Mutating a nanobody against a Bosea DUF3297 family protein

The target is a DUF3297 family protein from Bosea, or possibly one domain of it.

Target sequence: MTETLPDRLSSNPNSPFYNEELLAKDIGVRFKGAEKTNVEEYCVSEGWVRLTAGNAKDRHGNPMTIKLKGTVEPYFRKAD

Starting nanobody, numbered sequentially along the chain: QVQLQESGGGLVQPGGSLRLSCAASGDVSSIKKLGWYRQSPGKQRELVATISRDGITNHVYSVKGRFTISRENAKNAWYLQMNSLKPEDTGVYYCHAGIGITRNSWGQGTQVTVSS

Backbone model:
Amino acid sequence: MTETLPDRLSSNPNSPFYNEELLAKDIGVRFKGAEKTNVEEYCVSEGWVRLTAGNAKDRHGNPMTIKLKGTVEPYFRKAD
Amino acid sequence: QVQLQESGGGLVQPGGSLRLSCAASGDVSSIKKLGWYRQSPGKQRELVATISRDGITNHVYSVKGRFTISRENAKNAWYLQMNSLKPEDTGVYYCHAGIGITRNSWGQGTQVTVSS
Repeated sequence: MTETLPDRLSSNPNSPFYNEELLAKDIGVRFKGAEKTNVEEYCVSEGWVRLTAGNAKDRHGNPMTIKLKGTVEPYFRKAD
Repeated sequence: QVQLQESGGGLVQPGGSLRLSCAASGDVSSIKKLGWYRQSPGKQRELVATISRDGITNHVYSVKGRFTISRENAKNAWYLQMNSLKPEDTGVYYCHAGIGITRNSWGQGTQVTVSS
């Protein structure tokens, strides 16, 4: 298996796009050319990121998120 | 932000036991998964065990039956009980909190040395 970042990745353990092995690696995400640090999920082909939205929590205690449309570029911070 | 502090490492003979602790402070409710990793000299950091916010644990094959990850909710603390230690378990052990895709928190690491 190649160690490449998938088209879509989620940090939610209940998501089908969750990947435990990848999430332990040092991953960066550029959105519209700028690095984002609050990324909960991304999709390159659909062109969006999901970011944490302040301190708000849902009924399960998870941070509330917002979805922003734009160019997404995930990468490994360490050379591969 | 989440800060992690490991403790409990040391020198132990083969067959011995150690209990590593990881204390978390800051926005602890943002932690989605906590893991223990280790790094031996000349090798990449590797996963040892994880525990999700829902309490689901996973241990890599090489430590199954010997190591147990656990959580103490009242103290915001996580533990790695290491039994039947072997020389190949030697390395620096790191506590890791998965918060988001780009946000990780790592402890400073604690040395575990297993030697006769």

Nothing here was measured experimentally; all structures and effects on binding are computational predictions.

Step 1. G100E, in CDR3, leaves the design ranking about level with the start. Gly100 only grazes the target's Ser11, Val39 and Glu40, whereas the glutamate lies against Asn38 and Val39 and makes a hydrogen bond to the target's Thr52. There is evidently room for a side chain here, but the new contacts bring no net gain, perhaps because they come with a negative charge near the target's Glu40. The mutation is not kept.

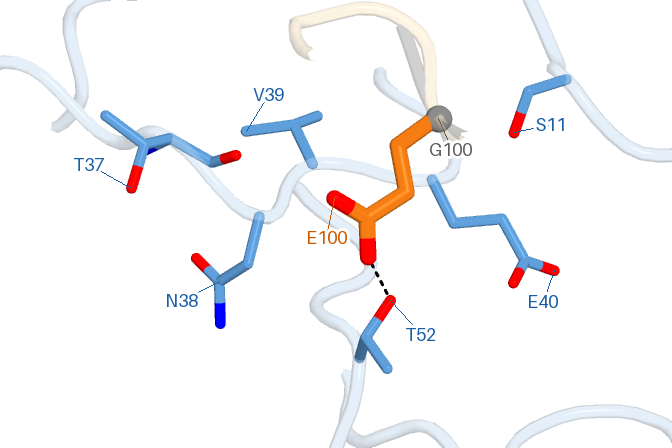
G100E with target residues Asn38, Val39, Glu40 and Thr52, showing the old side chain in gray, the new one in orange and the target's residues in blue. Throughout, dashed lines are the polar contacts of just the one model drawn; the description keeps to bonds found in a majority of the models.

Step 2. N58I in CDR2 and R103S in CDR3 together come out behind the starting design in the prediction. Originally Asn58 just brushes the target's Glu20, and Arg103 rests on the target's loop at Thr37 and Asn38. The variant cannot be placed reliably on the target, so there are no new contacts to compare. A serine may be too short to cover that loop, but the isoleucine could also be responsible. Both mutations are dropped.

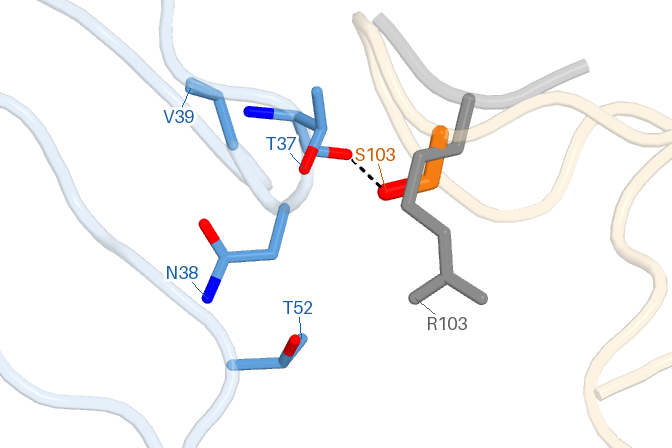
R103S beside the target's Thr37, Asn38 and Val39.

Step 3. G100N outperforms the starting design in silico by a wide margin. Where glycine hardly reached the target, the asparagine packs against Asn38, Val39 and Glu40. Elsewhere, the binder's Lys33 picks up a contact with the target's Pro13, and the binder's Thr50 loses its hydrogen bond to Glu20. Glutamate also reached Asn38 and Val39 without any benefit, so filling the space cannot be the whole explanation. My reading is that a shorter, neutral amide fills it without pressing a like charge toward Glu40. This becomes the best design so far.

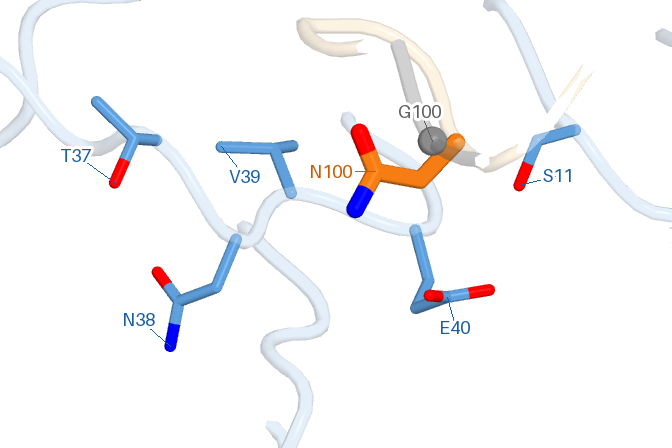
G100N next to the target's Asn38, Val39 and Glu40.

Step 4. K33E, in CDR1, is computed to be strongly unfavorable relative to the Asn100 design. Lys33 lies across the target's Pro13 and Tyr18 and forms a salt bridge with Glu20. With glutamate in its place, no dependable model of the complex emerges. Reversing the charge would set one carboxylate against another and put an acid on two largely nonpolar rings, either of which could account for the result. Lys33 stays.

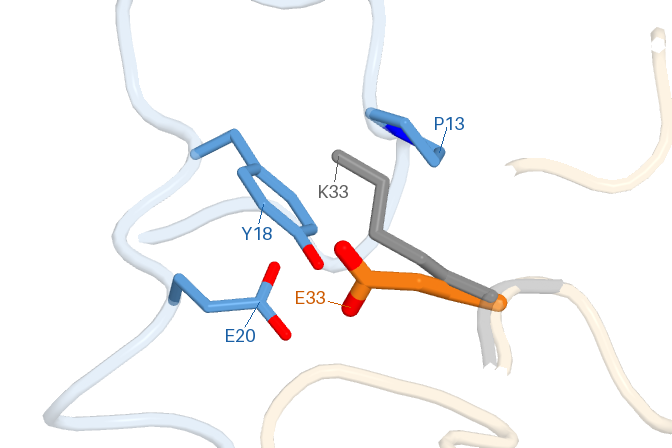
K33E, with the variant laid onto the earlier design's pose, near the target's Pro13, Tyr18 and Glu20.

Step 5. With T50H and R53K, both in CDR2, the design ranks worse than the best so far. Thr50 sits against the target's Glu20, while the histidine makes only glancing contact with it. Arg53 hydrogen bonds to the backbone of the target's Gly61, and the lysine finds no lasting partner. The bulkier ring may fit poorly, and an amine offers fewer hydrogen-bonding geometries than a guanidinium group. Since both contacts weaken at once, this step cannot separate their effects. Neither mutation is carried forward.

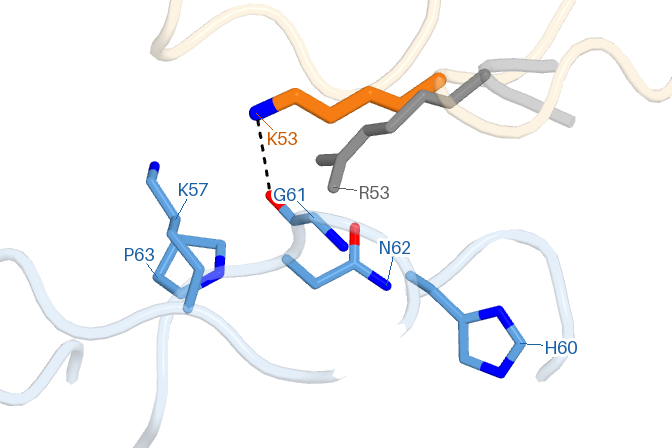
R53K by the target loop containing His60, Gly61, Asn62 and Pro63.

Step 6. K32H, in CDR1, scores far below the best design so far. Lys32 packs on the target's Ser11 and Pro13 and forms a salt bridge with Glu40; the histidine does none of this and touches Leu23 instead. The disturbance spreads, with the binder's Lys33 leaving Pro13 and Tyr18 to lie against Glu20, and Arg53 losing its bond to Gly61. The binder's Thr102 does gain a hydrogen bond to the backbone of Val39. Histidine is shorter than lysine and mostly uncharged at neutral pH, so I infer that the long reach to Glu40 helps hold the whole binder in register. Lys32 is retained.

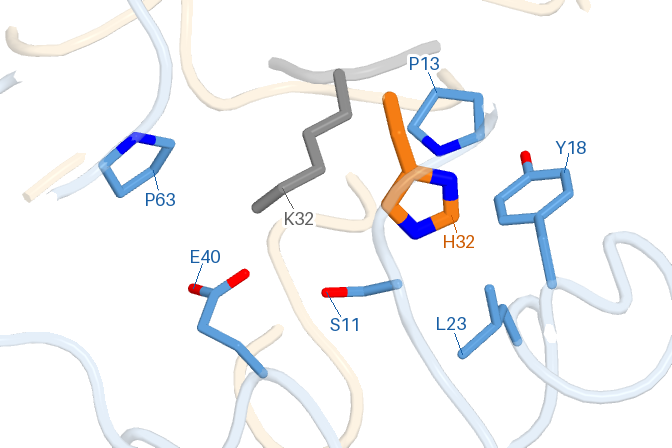
K32H among the target's Ser11, Pro13, Leu23 and Glu40.

Step 7. S29N, also in CDR1, makes essentially no difference to the ranking. The binder's Ser29 only skims the target's Lys57, and the asparagine has no persistent contact at all. Two other contacts drop out, those of the binder's Tyr37 with Ala24 and Thr50 with Glu20, without an evident penalty. Position 29 seems to lie at the rim, where one small polar residue serves as well as another. The serine remains.

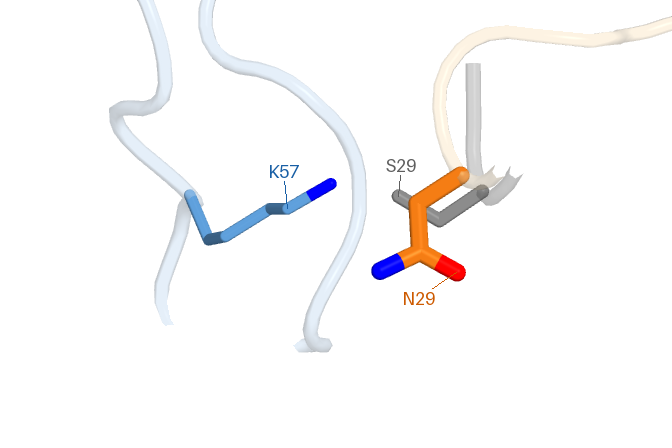
S29N in relation to the target's Lys57.

Step 8. R103K, in CDR3, comes out even with the best design so far. The arginine packs against the target's Thr37, while the lysine makes a hydrogen bond to the neighboring Asn38. Both side chains are long, flexible and positively charged, and one modest contact with this loop appears to be worth about as much as the other. Arg103 is left in place.

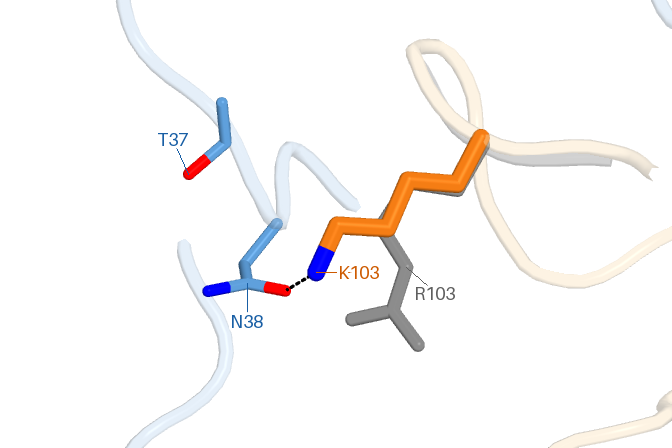
R103K alongside the target's Thr37 and Asn38.

Step 9. The CDR3 pair T102N and N104G underperforms the best design so far in silico, and by a large amount. Thr102 nestles against the target's Gly28, Val29, Thr37 and Val39, hydrogen bonds to the backbone of Thr37, and uses its own backbone to bond with Arg77. Asn104 hydrogen bonds to the backbone of the target's Lys25. The prediction gives no trustworthy arrangement for the variant. Asparagine lacks the methyl group that suits threonine to those valines, while glycine removes the amide at 104 and may loosen the loop. Either or both could matter, and both are discarded.

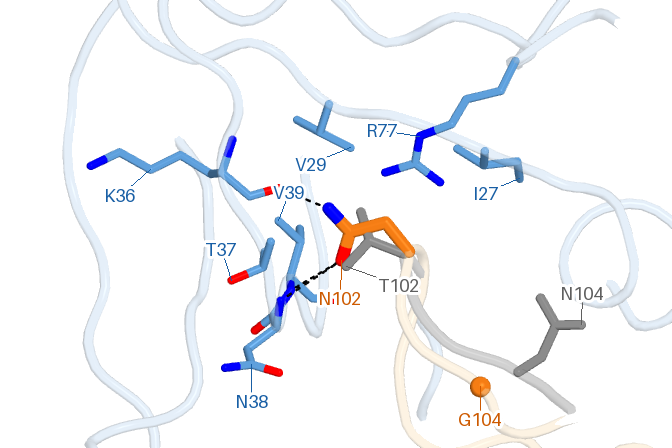
T102N and N104G near the target's Ile27, Val29, Thr37, Val39 and Arg77.

Step 10. K33V ranks better than the best design so far. The valine keeps the packing that Lys33 had on the target's Pro13 and Tyr18, and gives up the salt bridge to Glu20. That bridge is therefore dispensable in the model. The two rings probably suit a compact hydrophobic group better than a flexible, charged chain. This also suggests that K33E suffered from introducing an acid more than from losing the lysine. Val33 joins Asn100 in the new best design so far.

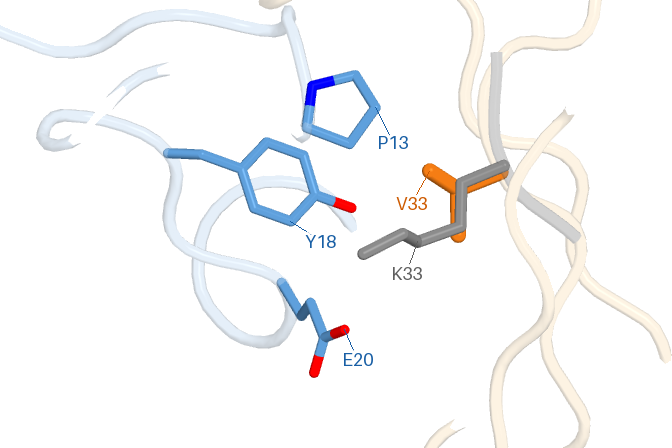
K33V with the target's Pro13, Tyr18 and Glu20.

Step 11. T102L falls behind the Val33 design in the prediction. Leucine keeps the threonine's contacts with the target's Gly28, Val29, Thr37 and Val39 and extends to Lys36 and Asn38. However, the hydrogen bonds to the Thr37 backbone and to Arg77 both disappear. Broader packing apparently does not pay for the lost polar interactions, which argues against treating this site as a simple hydrophobic pocket. The leucine is not adopted.

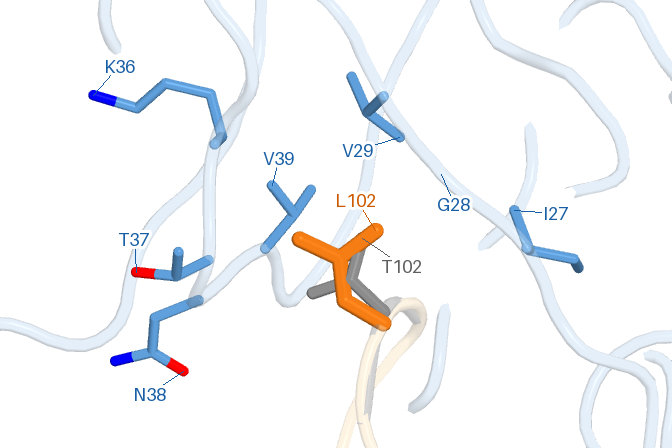
T102L against the target's Gly28, Val29 and the stretch from Lys36 to Val39.

Step 12. S52D, in CDR2, is computed to be roughly neutral. The binder's Ser52 has no consistent contact with the target, and the aspartate only just reaches Pro13. An acid is tolerated here, presumably because it can stay largely in solvent, but it finds no partner to reward it. The best design so far is unchanged.

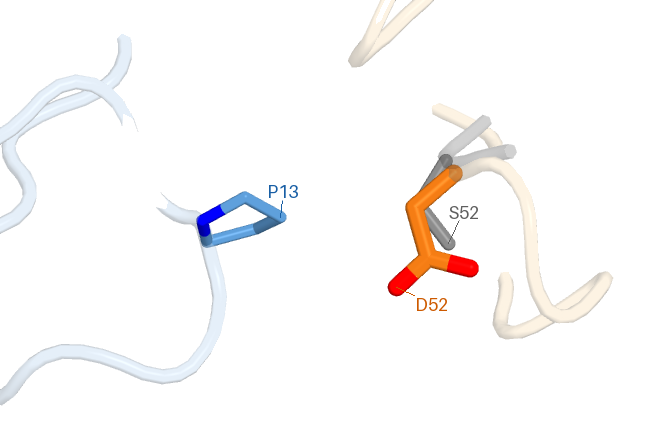
S52D close to the target's Pro13.

Step 13. R53K, this time on its own, scores about the same as the best design so far. In this background Arg53 makes only faint contact with the target's Gly61 and Asn62, and the lysine makes none that lasts, so little is given up. That points toward T50H as the costlier mutation in step 5. The inference is tentative, because Arg53 had a hydrogen bond to lose in that earlier design. The arginine is kept.

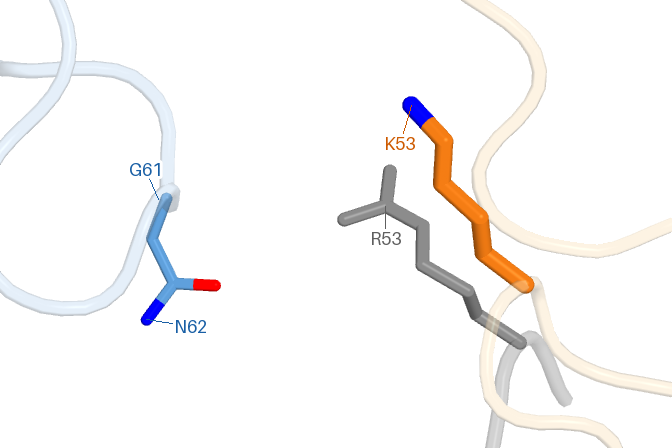
R53K facing the target's Gly61 and Asn62.

Step 14. G98L and T102R, both in CDR3, together come out ahead of the best design so far in the prediction. Gly98 had no stable contact, and the leucine now packs on the target's Tyr18 and Leu23, extending the hydrophobic patch already used by the binder's Val33. Arg102 gives up the threonine's hydrogen bonds and its contacts with Gly28, Val29 and Val39. It instead forms a salt bridge with the target's Glu35 and lies against Thr37 and Arg77, the last bringing two positive charges close together. Nearby, the binder's Asn100 gains a hydrogen bond to the Thr37 backbone and loses its packing on Glu40, while Ile101 loses touch with Ser10. The added hydrophobic burial and the salt bridge are both plausible sources of the gain, but neither mutation is tested alone. Both are carried forward.

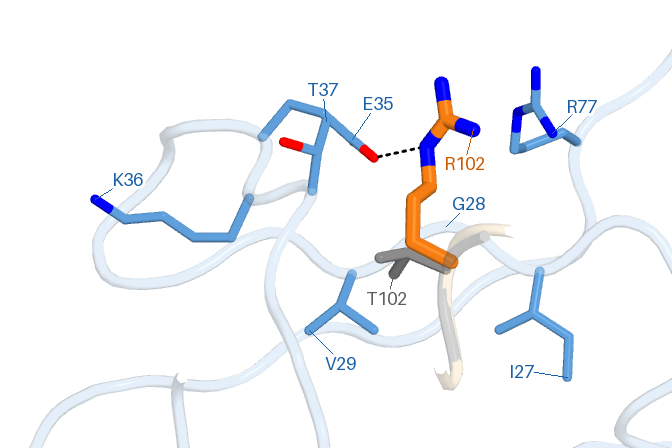
T102R among the target's Val29, Glu35, Thr37 and Arg77.

Step 15. Combining I101F and R102H in CDR3 ranks far worse than the design from step 14. Ile101 is the binder's most extensively packed residue, surrounded by the target's Leu9, Leu23, Ile27, Val39, Glu40, Glu41 and Tyr42, with a backbone-to-backbone hydrogen bond to Val39. Arg102 supplies the salt bridge to Glu35. The variant yields no convincing complex. A rigid phenyl ring may not fit the space that isoleucine fills, and histidine is unlikely to preserve the salt bridge, though the two effects cannot be disentangled. Neither mutation is kept.

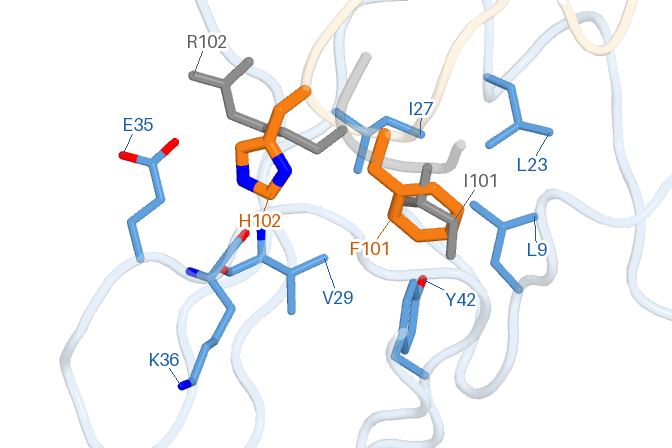
I101F and R102H with the target's Leu9, Leu23, Ile27, Glu35 and Tyr42.

Step 16. L98D scores far below the best design so far. Leu98 covers the target's Tyr18 and Leu23, and with aspartate there the binding mode is too uncertain to interpret. A carboxylate on this nonpolar surface would have to shed water with little in return. The result supports a hydrophobic residue at 98, although it does not tell us how much leucine adds over glycine. Leu98 stays.

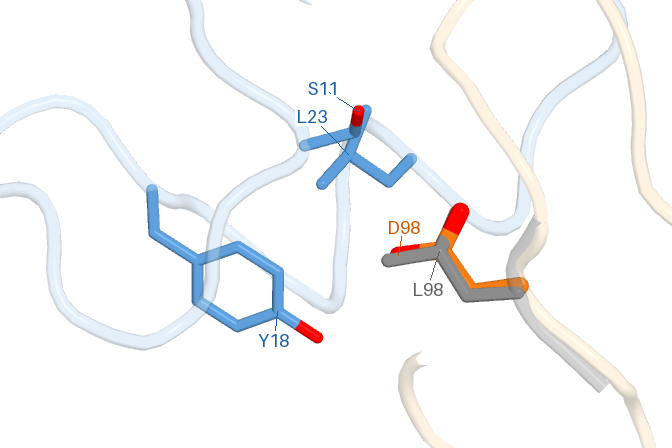
L98D near the target's Ser11, Tyr18 and Leu23.

The best design overall is the one from step 14, carrying K33V, G98L, G100N and T102R. It ranks far better than the start, and its interface is predicted with confidence.

Final sequence: QVQLQESGGGLVQPGGSLRLSCAASGDVSSIKVLGWYRQSPGKQRELVATISRDGITNHVYSVKGRFTISRENAKNAWYLQMNSLKPEDTGVYYCHALINIRRNSWGQGTQVTVSS

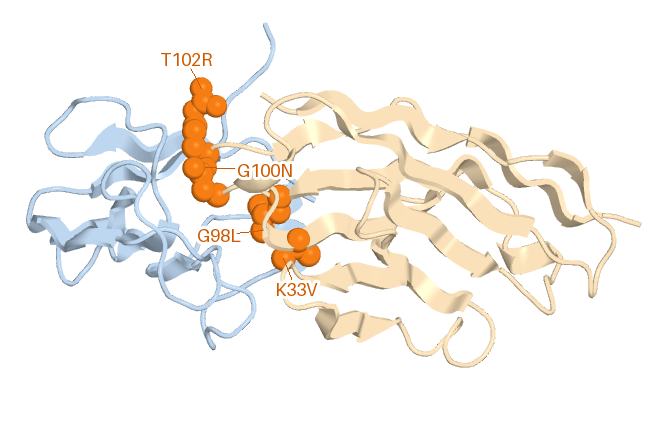
The whole final complex, with the target in pale blue, the binder in pale orange and the side chains that differ from the start as orange spheres.

For this target, the predictions favor a hydrophobic center with well-placed polar groups around it. The binder's Ile101 sits among the target's Leu9, Leu23, Ile27, Val39 and Tyr42, and its backbone pairs with Val39. Next to it, nonpolar side chains at binder positions 33 and 98, here valine and leucine, cover the target's Pro13, Tyr18 and Leu23. Position 32 favors a long positive side chain that reaches the target's Glu40, and position 100 a neutral amide against the loop from Thr37 to Val39. Position 102 appears to want a polar interaction, either threonine's hydrogen bonds or arginine's salt bridge to Glu35, though arginine is supported only in company with Leu98. The binder's Asn104 and framework Trp106 add hydrogen bonds to the target's backbone between Leu23 and Lys25, but their individual worth is untested.

The predictions argue against acids at binder positions 33 and 98, histidine at 32 and leucine at 102. Histidine at 50, phenylalanine at 101 and glycine at 104 deserve caution, with the caveat that each was seen only alongside a second mutation. The single substitutions tried at 29, 52, 53 and 103 change little, so most of the predicted benefit lies in fitting the nonpolar patch while keeping the polar contacts that border it.